# Shaping a minibinder against a Porphyromonas cangingivalis esterase

The site considered here, on an esterase from Porphyromonas cangingivalis, sets aliphatic and aromatic side chains among charged ones. A binder must cover the nonpolar surface while accommodating polar groups that would otherwise be solvated by water.

Target sequence: MSPSVSFLVVIMKKILYIHGYNSSSESRTAQVLLAHLGEGFELIHPTFSNDPEEAIPMARRIIREEGVDMVVATSLGGFVALSLRGIPKFVINPSVAPHLTLPNNGYDGDLSGFKRLSKVIWDDIDEAERTNTTGLFGLNDELFSYRDIFSTHYAHVIETEDSHHVLDETITDIVIPHIHSYFGK

Starting binder, 71 residues: GKTIDDLMEILEEYLKDHGSSTSDFIEIVLEVQHRGLDIDEVVEFVEEILEDNPDISPDELIEKLEEYIDQ

This is the structural model for those sequences.
């Protein structure tokens, strides 16, 4: 080790972002998170398949291999996030019944995986899972709102005046401060 | 007016004595919401069934709700 190098141990918190239907690693929400998360945080924001049979194992693998500390997710990504256990989650306008709503968005593939998983995501929600999950719901969401059913299973609900695609200000003024506060920063 | 929370409370109370998981009814509740059905009418329908047959099985209640939704 070079004697002129000073090691500062930086404890990075790793945030996995899971985007919505037909989006990618380049989503607007990912870009806002990248720009504003700040020091001490790393954002992991890969492109996920629309197919939950692929997205869920991929998310689990990334969480394990990268040491992810929290998941942030939107819409269909929220469906993926709500199938995860043992990790804190912040879900924004989450879809809990994509087999009912994706056809309205032009999805013409197999819905059987979504239908099966829409039953399973409610299993095994213990007190830790219930209290470490937060849902943010736009009161003007034009696609769907599952705020009520979410609140019967999870402890923390935030309501905003957003539509389905939340404003950048919702991310910077609510989501990011929540992440910072959760980790004591 | 009645809400999805009210419907869930009625179903949860019924299930305390029938040993079934609320997850079996979550799909029905989501379908009610998706179709925009009148929640007051759905609650009334469930309450009338339970008043008439308090010992109705979860499978039979699900069947009646599915028939209601498909009208």
């Amino acid at each position: 080790m070079s004697p002129s190098v000073s090691f500062l141990v930086v404890i990075m918190k790793k945030i996995l972002y899971i985007h919505g239907y037909n989006s990618s690693s380049e989503s607007r929400t990912a870009q806002v998170l990248l720009a504003h998360l700040g020091e001490g945080f790393e954002l992991i924001h890969p492109t996920f398949s629309n197919d939950p049979e692929e997205a869920i194992p991929m998310a689990r693998r990334i969480i394990r291999e990268e040491g992810v500390d929290m998941v942030v997710a939107t819409s269909l990504g929220g469906f993926v996030a709500l199938s995860l256990r043992g990790i804190p989650k912040f879900v924004i306008n989450p879809s809990v019944a994509p087999h009912l709503t994706l056809p309205n968005n032009g999805y013409d593939g197999d819905l059987s995986g979504f239908k099966r998983l829409s039953k399973v995501i409610w299993d095994d929600i213990d007190e830790a899972e219930r209290t470490n999950t937060t849902g943010l719901f736009g009161l003007n969401d034009e696609l769907f709102s599952y705020r009520d059913i979410f609140s019967t299973h999870y402890a923390h609900v935030i309501e905003t005046e957003d539509s389905h695609h939340v404003l950048d200000e919702t991310i910077t003024d609510i989501v990011i401060p929540h992440i910072h506060s959760y980790f004591g920063k | 007016g009645k809400t999805i929370d009210d419907l869930m409370e009625i179903l949860e109370e019924y299930l305390k004595d029938h040993g079934s998981s609320t997850s079996d009814f979550i799909e029905i509740v989501l379908e009610v919401q998706h179709r925009g059905l009148d929640i007051d009418e759905v609650v009334e329908f469930v309450e009338e069934i339970l008043e008439d047959n308090p010992d109705i099985s979860p499978d039979e209640l699900i069947e009646k709700l599915e028939e209601y939704i498909d009208q």

All structures and binding effects described here are inferred by computation, not observed in experiments.

The binder's first helix lies against target Asp148 and Ile149, while its second runs past Ala97, Leu100, Lys119, Trp122 and Tyr146. Each round mutates the incumbent, the best design so far, and is judged against it. Mutations are always in the binder, and residues numbered 96 or higher belong to the target.

## Round 1: Met8Val

Met8, in the first helix, packs against target Ile149. Shortening it to valine leaves predicted affinity about the same, and the incumbent stays. Val8 touches Thr152 instead, while binder Glu27 trades its salt bridge with Lys119 for a hydrogen bond to His99. These exchanges may roughly cancel.

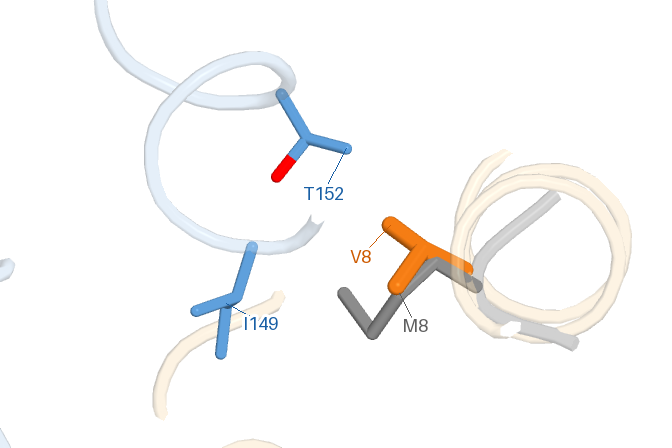
Met8Val near target Ile149 and Thr152, with the old side chain gray, the new one orange and target residues blue. Here and below, any dashes link polar atoms that lie close in one sampled model; the text goes by what most predictions agree on, which may be fewer bonds.

## Round 2: Ile4Val

Ile4, also in the first helix, rests on target Asp148. Valine brings no appreciable predicted change and is not kept. It makes the same contact, so isoleucine's extra carbon seems dispensable.

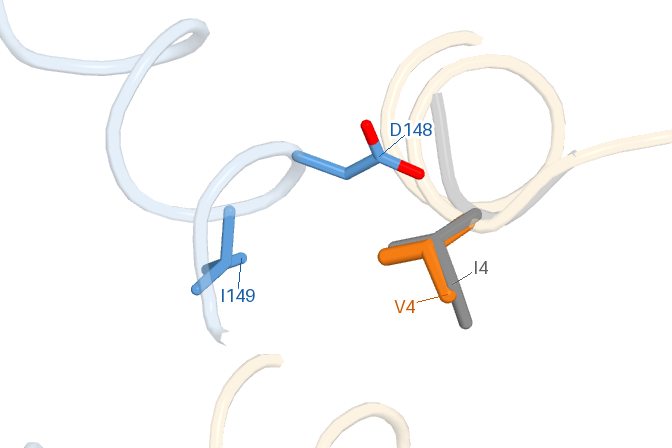
Ile4Val beside target Asp148 and Ile149.

## Round 3: Glu27His

In the second helix, Glu27 packs against target Lys119 and forms a salt bridge with it. With histidine, the predicted effect is neutral, so glutamate remains. His27 keeps the packing without the ion pair, suggesting that this bridge contributes little on balance.

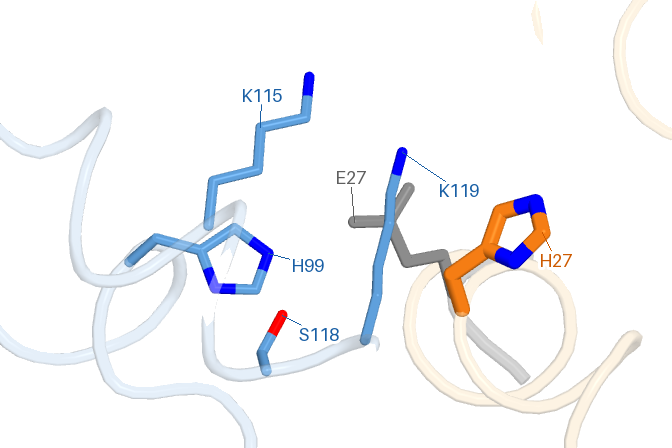
Glu27His with target His99, Lys115, Ser118 and Lys119.

## Round 4: Glu27Lys

Lysine reverses the charge of the same partner of target Lys119. The predicted effect is negative, and the variant has no reliable bound structure. Repulsion from Lys119 and nearby Lys115 would explain why a largely neutral histidine is tolerated while lysine is not.

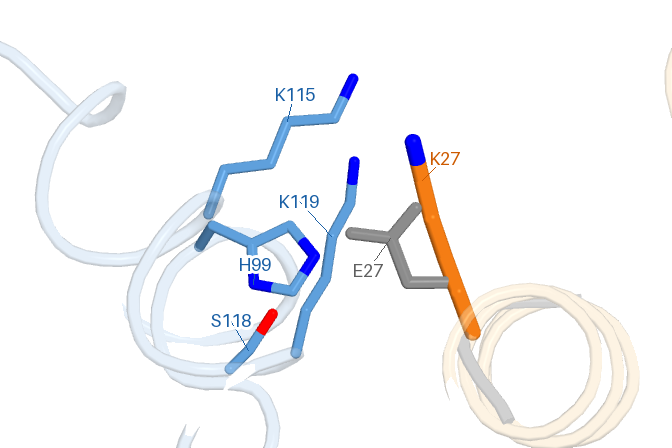
Glu27Lys, overlaid on the earlier design's pose, near target Lys115 and Lys119.

## Round 5: His34Tyr

His34, further along the second helix, lies against target Leu100. Tyrosine gives a predicted loss and is discarded. Its longer side chain may not fit, but the complex is too uncertain to show the cause.

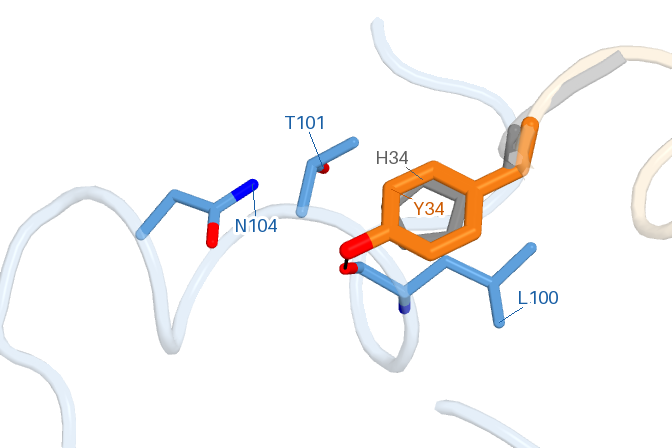
His34Tyr near target Leu100, Thr101 and Asn104.

## Round 6: Thr22Asp

Thr22, early in the second helix, has no persistent contact with the target. Aspartate produces a predicted gain, and this variant becomes the incumbent.

Asp22 hydrogen-bonds to target His153. Its binder neighbors also engage, with Ser23 packing against Lys119 and Asp24 forming a salt bridge to it. The carboxylate, a good acceptor for a histidine NH, probably helps seat this end of the helix.

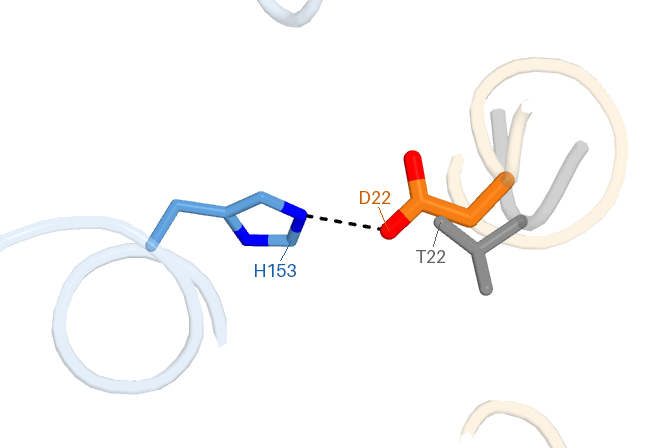
Thr22Asp beside target His153.

## Round 7: Leu30Tyr

In the new incumbent, Leu30 of the second helix packs against target Val96 and Tyr146. With tyrosine, predicted affinity is far lower, and leucine stays. No dependable binding mode emerges, though a rigid ring with a hydroxyl plausibly suits this nonpolar spot poorly.

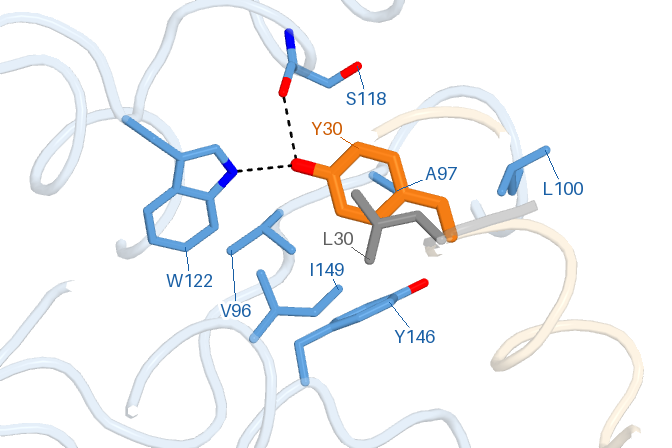
Leu30Tyr among target Val96, Ala97, Trp122, Tyr146 and Ile149.

## Round 8: Gln33Ile

Gln33, in the second helix, hydrogen-bonds to the backbone of target Ser145 and packs on Tyr146. Isoleucine is predicted to make little difference and is not adopted.

Ile33 gives up the hydrogen bond but touches both Tyr146 and Ile149. The second helix gains packing on Ala97, His99 and Leu100, while binder Asp5 and Met8 lose their contacts. Gains on one helix appear to offset losses on the other.

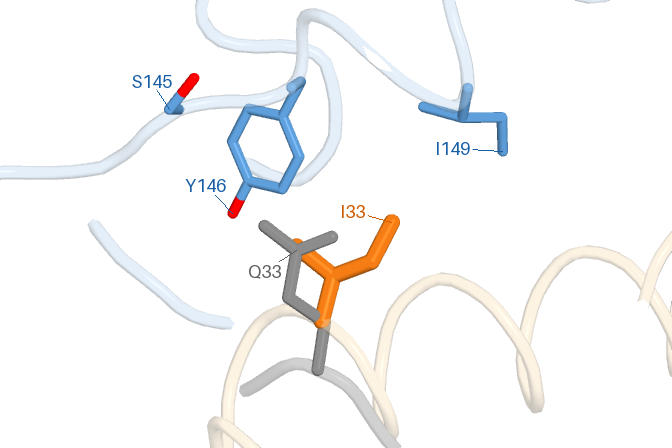
Gln33Ile with target Ser145, Tyr146 and Ile149.

## Round 9: Asp5Lys

Asp5, in the first helix, presses against target Asp148, bringing like charges together. Lysine yields a large predicted gain and joins Asp22 in the incumbent.

Lys5 still packs on Asp148, although no salt bridge is modelled. The likely benefit is relief of repulsion, together with a looser attraction between opposite charges.

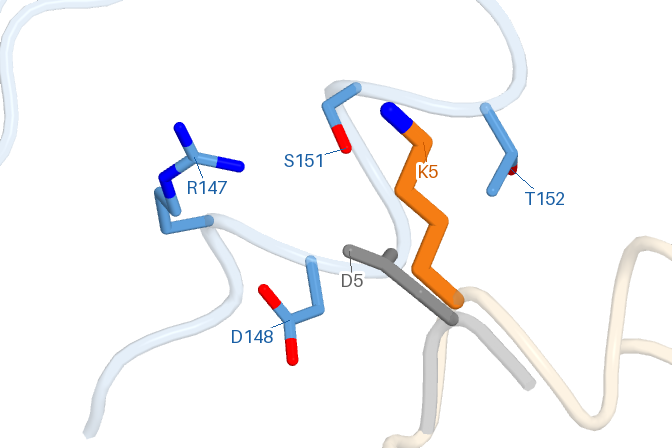
Asp5Lys near target Arg147, Asp148, Ser151 and Thr152.

## Round 10: Leu30Lys

Lysine places a charge where Leu30 meets target Val96 and Tyr146. The predicted effect is strongly negative, so the incumbent stands.

Lys30 hydrogen-bonds to the backbones of Val96 and Ser118 and packs on Val96 and Ala97, but leaves Tyr146. Binder Glu27 exchanges its salt bridges with Lys115 and Lys119 for hydrogen bonds to His99 and Ser118. The new bonds probably cannot repay the cost of taking a charge out of water.

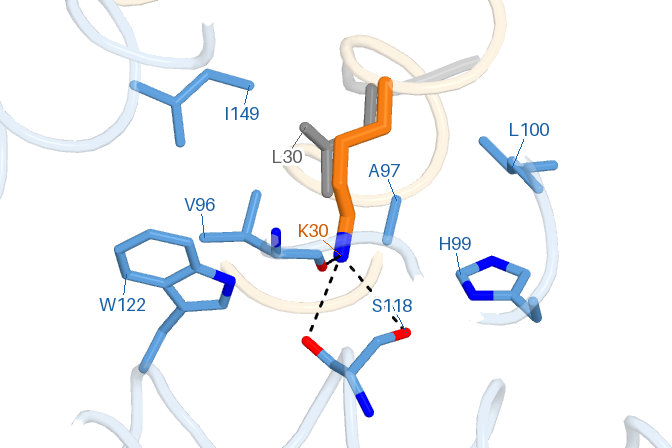
Leu30Lys among target Val96, Ala97, Ser118 and Trp122.

## Round 11: Ile26Gln

Ile26, in the second helix, lies against target Trp122 and His153. Glutamine causes a large predicted loss and is dropped.

Gln26 still touches Trp122 and hydrogen-bonds to His153, but binder Asp22 loses its own bond to that histidine, and Glu27 loses its salt bridges. The amide may both compete with Asp22 and cover the tryptophan less well than a hydrocarbon does.

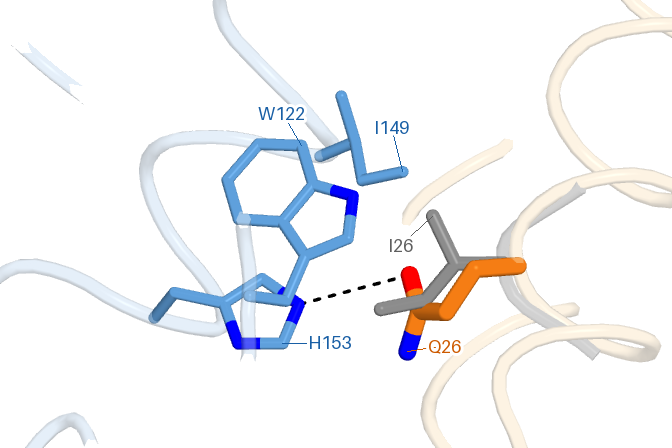
Ile26Gln with target Trp122, Ile149 and His153.

## Round 12: Glu31Tyr

Glu31, in the second helix, only grazes target Leu100. Predicted affinity is essentially unchanged with tyrosine, and glutamate is retained. The ring makes equally little contact, as suits a peripheral position.

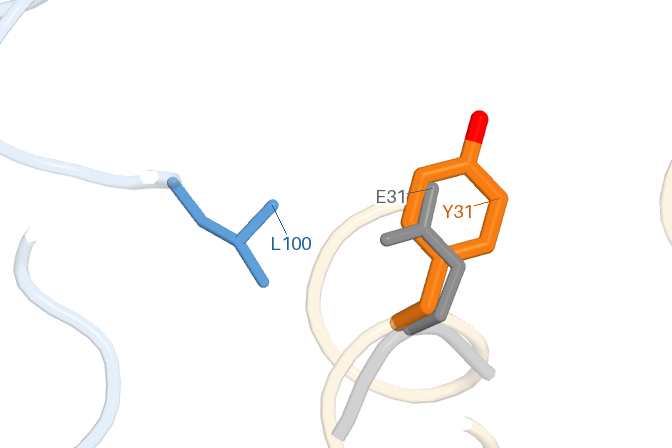
Glu31Tyr near target Leu100.

## Round 13: Asp22Tyr

Tyrosine replaces the aspartate that hydrogen-bonds to target His153. Predicted affinity is much lower, and Asp22 stays.

Tyr22 packs on His153 without the hydrogen bond. Binder Ile26 loses its contact with that histidine, and Glu27 loses its salt bridges. With threonine also inferior, the position appears to favor a compact, charged acceptor.

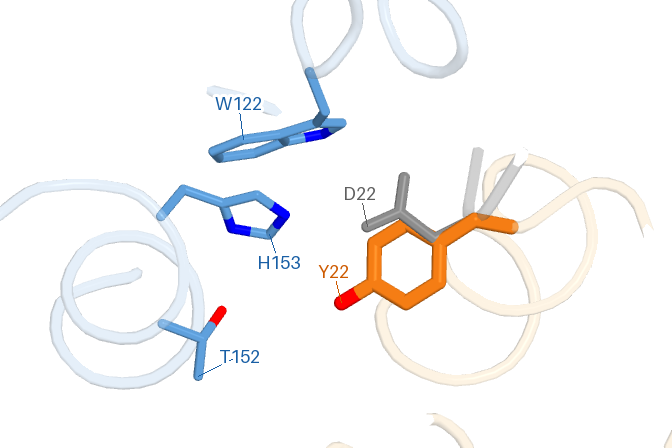
Asp22Tyr with target Trp122, Thr152 and His153.

## Round 14: Thr3Trp

Thr3, in the loop before the first helix, makes marginal contact with target Asp148. For tryptophan the predicted effect is negative, and threonine remains. Trp3 is just as marginal, so the contacts offer no explanation. Threonine often caps the start of a helix, and that role may be lost.

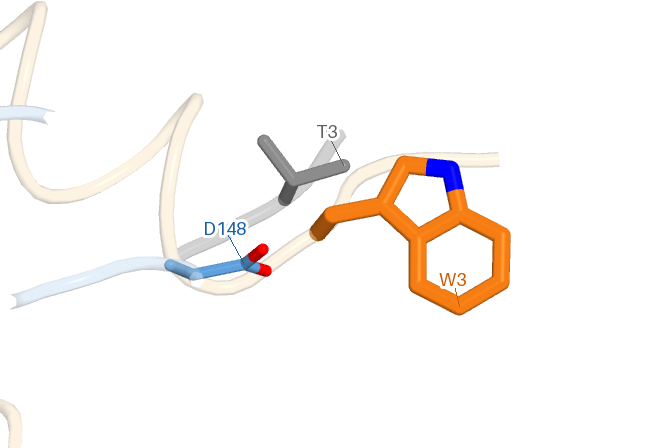
Thr3Trp near target Asp148.

## Round 15: Leu30Phe

Phenylalanine offers an uncharged ring, without a hydroxyl, where Leu30 contacts target Val96 and Tyr146. The result is a large predicted loss, leaving the incumbent in place.

Phe30 keeps both partners and also reaches Ala97, Trp122 and Ile149. However, binder Met8 loses Ile149 and Glu27 loses its salt bridges. The ring probably displaces the binder, so that broader local contact comes with a poorer overall fit.

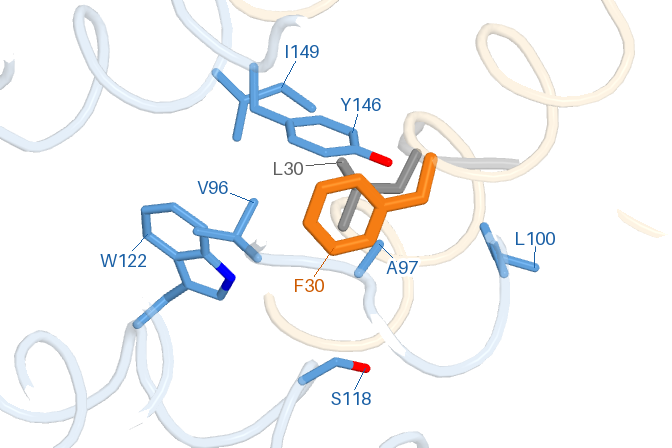
Leu30Phe among target Val96, Ala97, Trp122, Tyr146 and Ile149.

## Round 16: Lys5Asn

Asparagine removes the charge from Lys5, which packs on target Asp148. Predicted affinity is lower, so lysine is kept. Asn5 preserves the packing, while binder Glu27 loses its bridge to Lys115. Since lysine outperforms both aspartate and asparagine, its positive charge or length seems to add something beyond removing repulsion.

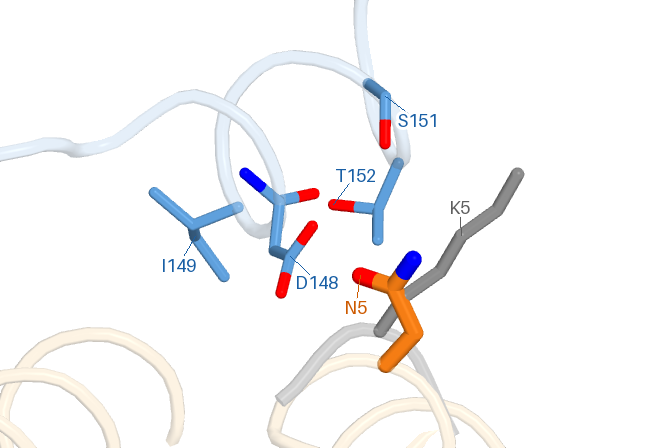
Lys5Asn with target Asp148, Ile149, Ser151 and Thr152.

## Round 17: Leu30Arg

Arginine puts a guanidinium group in place of Leu30's contact with target Val96 and Tyr146. The predicted effect is strongly negative, and the variant, which cannot be placed with confidence, is set aside. Arginine is both large and charged, combining the liabilities inferred from tyrosine, phenylalanine and lysine.

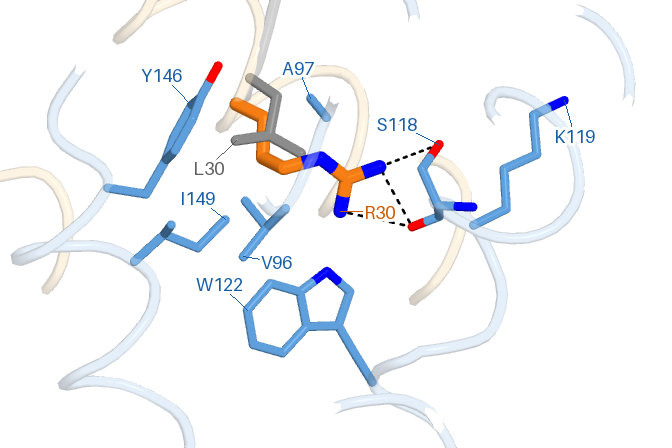
Leu30Arg among target Val96, Lys119, Trp122, Tyr146 and Ile149.

## Round 18: Glu12Leu

Glu12, in the first helix, only brushes target His153. With leucine the predicted effect is positive, and the mutation enters the incumbent. Leu12 packs on His153, and binder Leu30 gains contact with Ile149. A nonpolar side chain probably covers the histidine ring better, extending the packed surface.

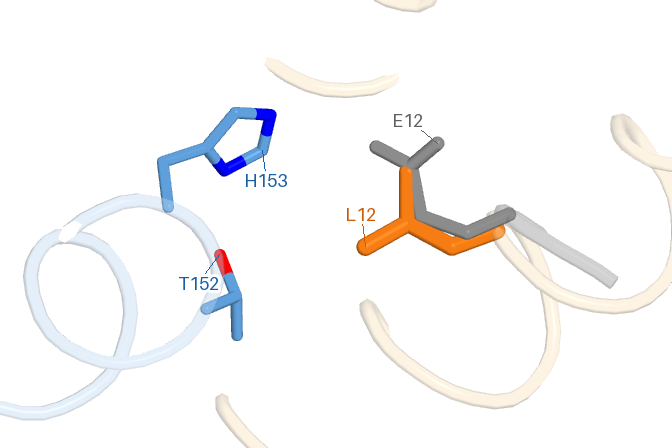
Glu12Leu beside target Thr152 and His153.

## The resulting design: Asp5Lys/Glu12Leu/Thr22Asp

Best overall sequence: GKTIKDLMEILLEYLKDHGSSDSDFIEIVLEVQHRGLDIDEVVEFVEEILEDNPDISPDELIEKLEEYIDQ

Its predicted affinity is far higher than that of the starting binder, and its interface is modelled with confidence. In this complex Lys5 packs on target Asp148 and Thr152, although it also lies near the like charge of Arg147.

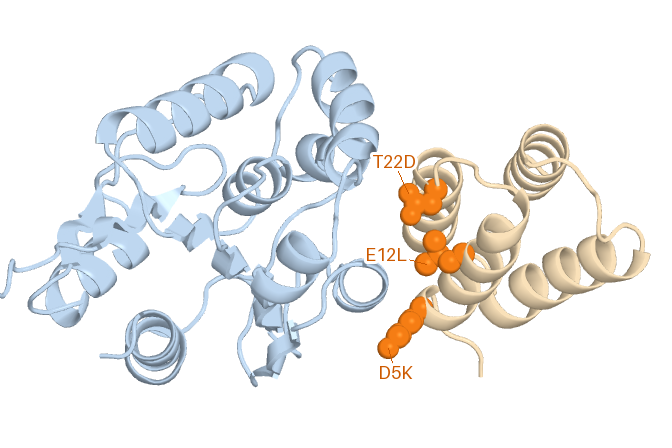
The whole final complex, with the target pale blue, the binder pale orange and side chains that differ from the start as orange spheres.

## What this target wants from a binder

The predictions favor an aliphatic center. Binder Leu30 fits against target Val96, Tyr146 and Ile149, and Ile26 against Trp122, Ile149 and His153. Aromatic or positively charged residues at position 30, and glutamine at 26, bring large predicted losses even where they add contacts.

Around that center, the predictions favor lysine at binder position 5, facing target Asp148, and a pair of partners for His153: aspartate at 22 for a hydrogen bond and leucine at 12 for packing. They argue against an acid at 5, lysine at 27 near the target's own lysines, tyrosine at 22 or 34, and tryptophan at 3. Positions 4, 8, 31 and 33 tolerate the one substitution tried at each, as 27 tolerates histidine, but none of these offers a predicted gain.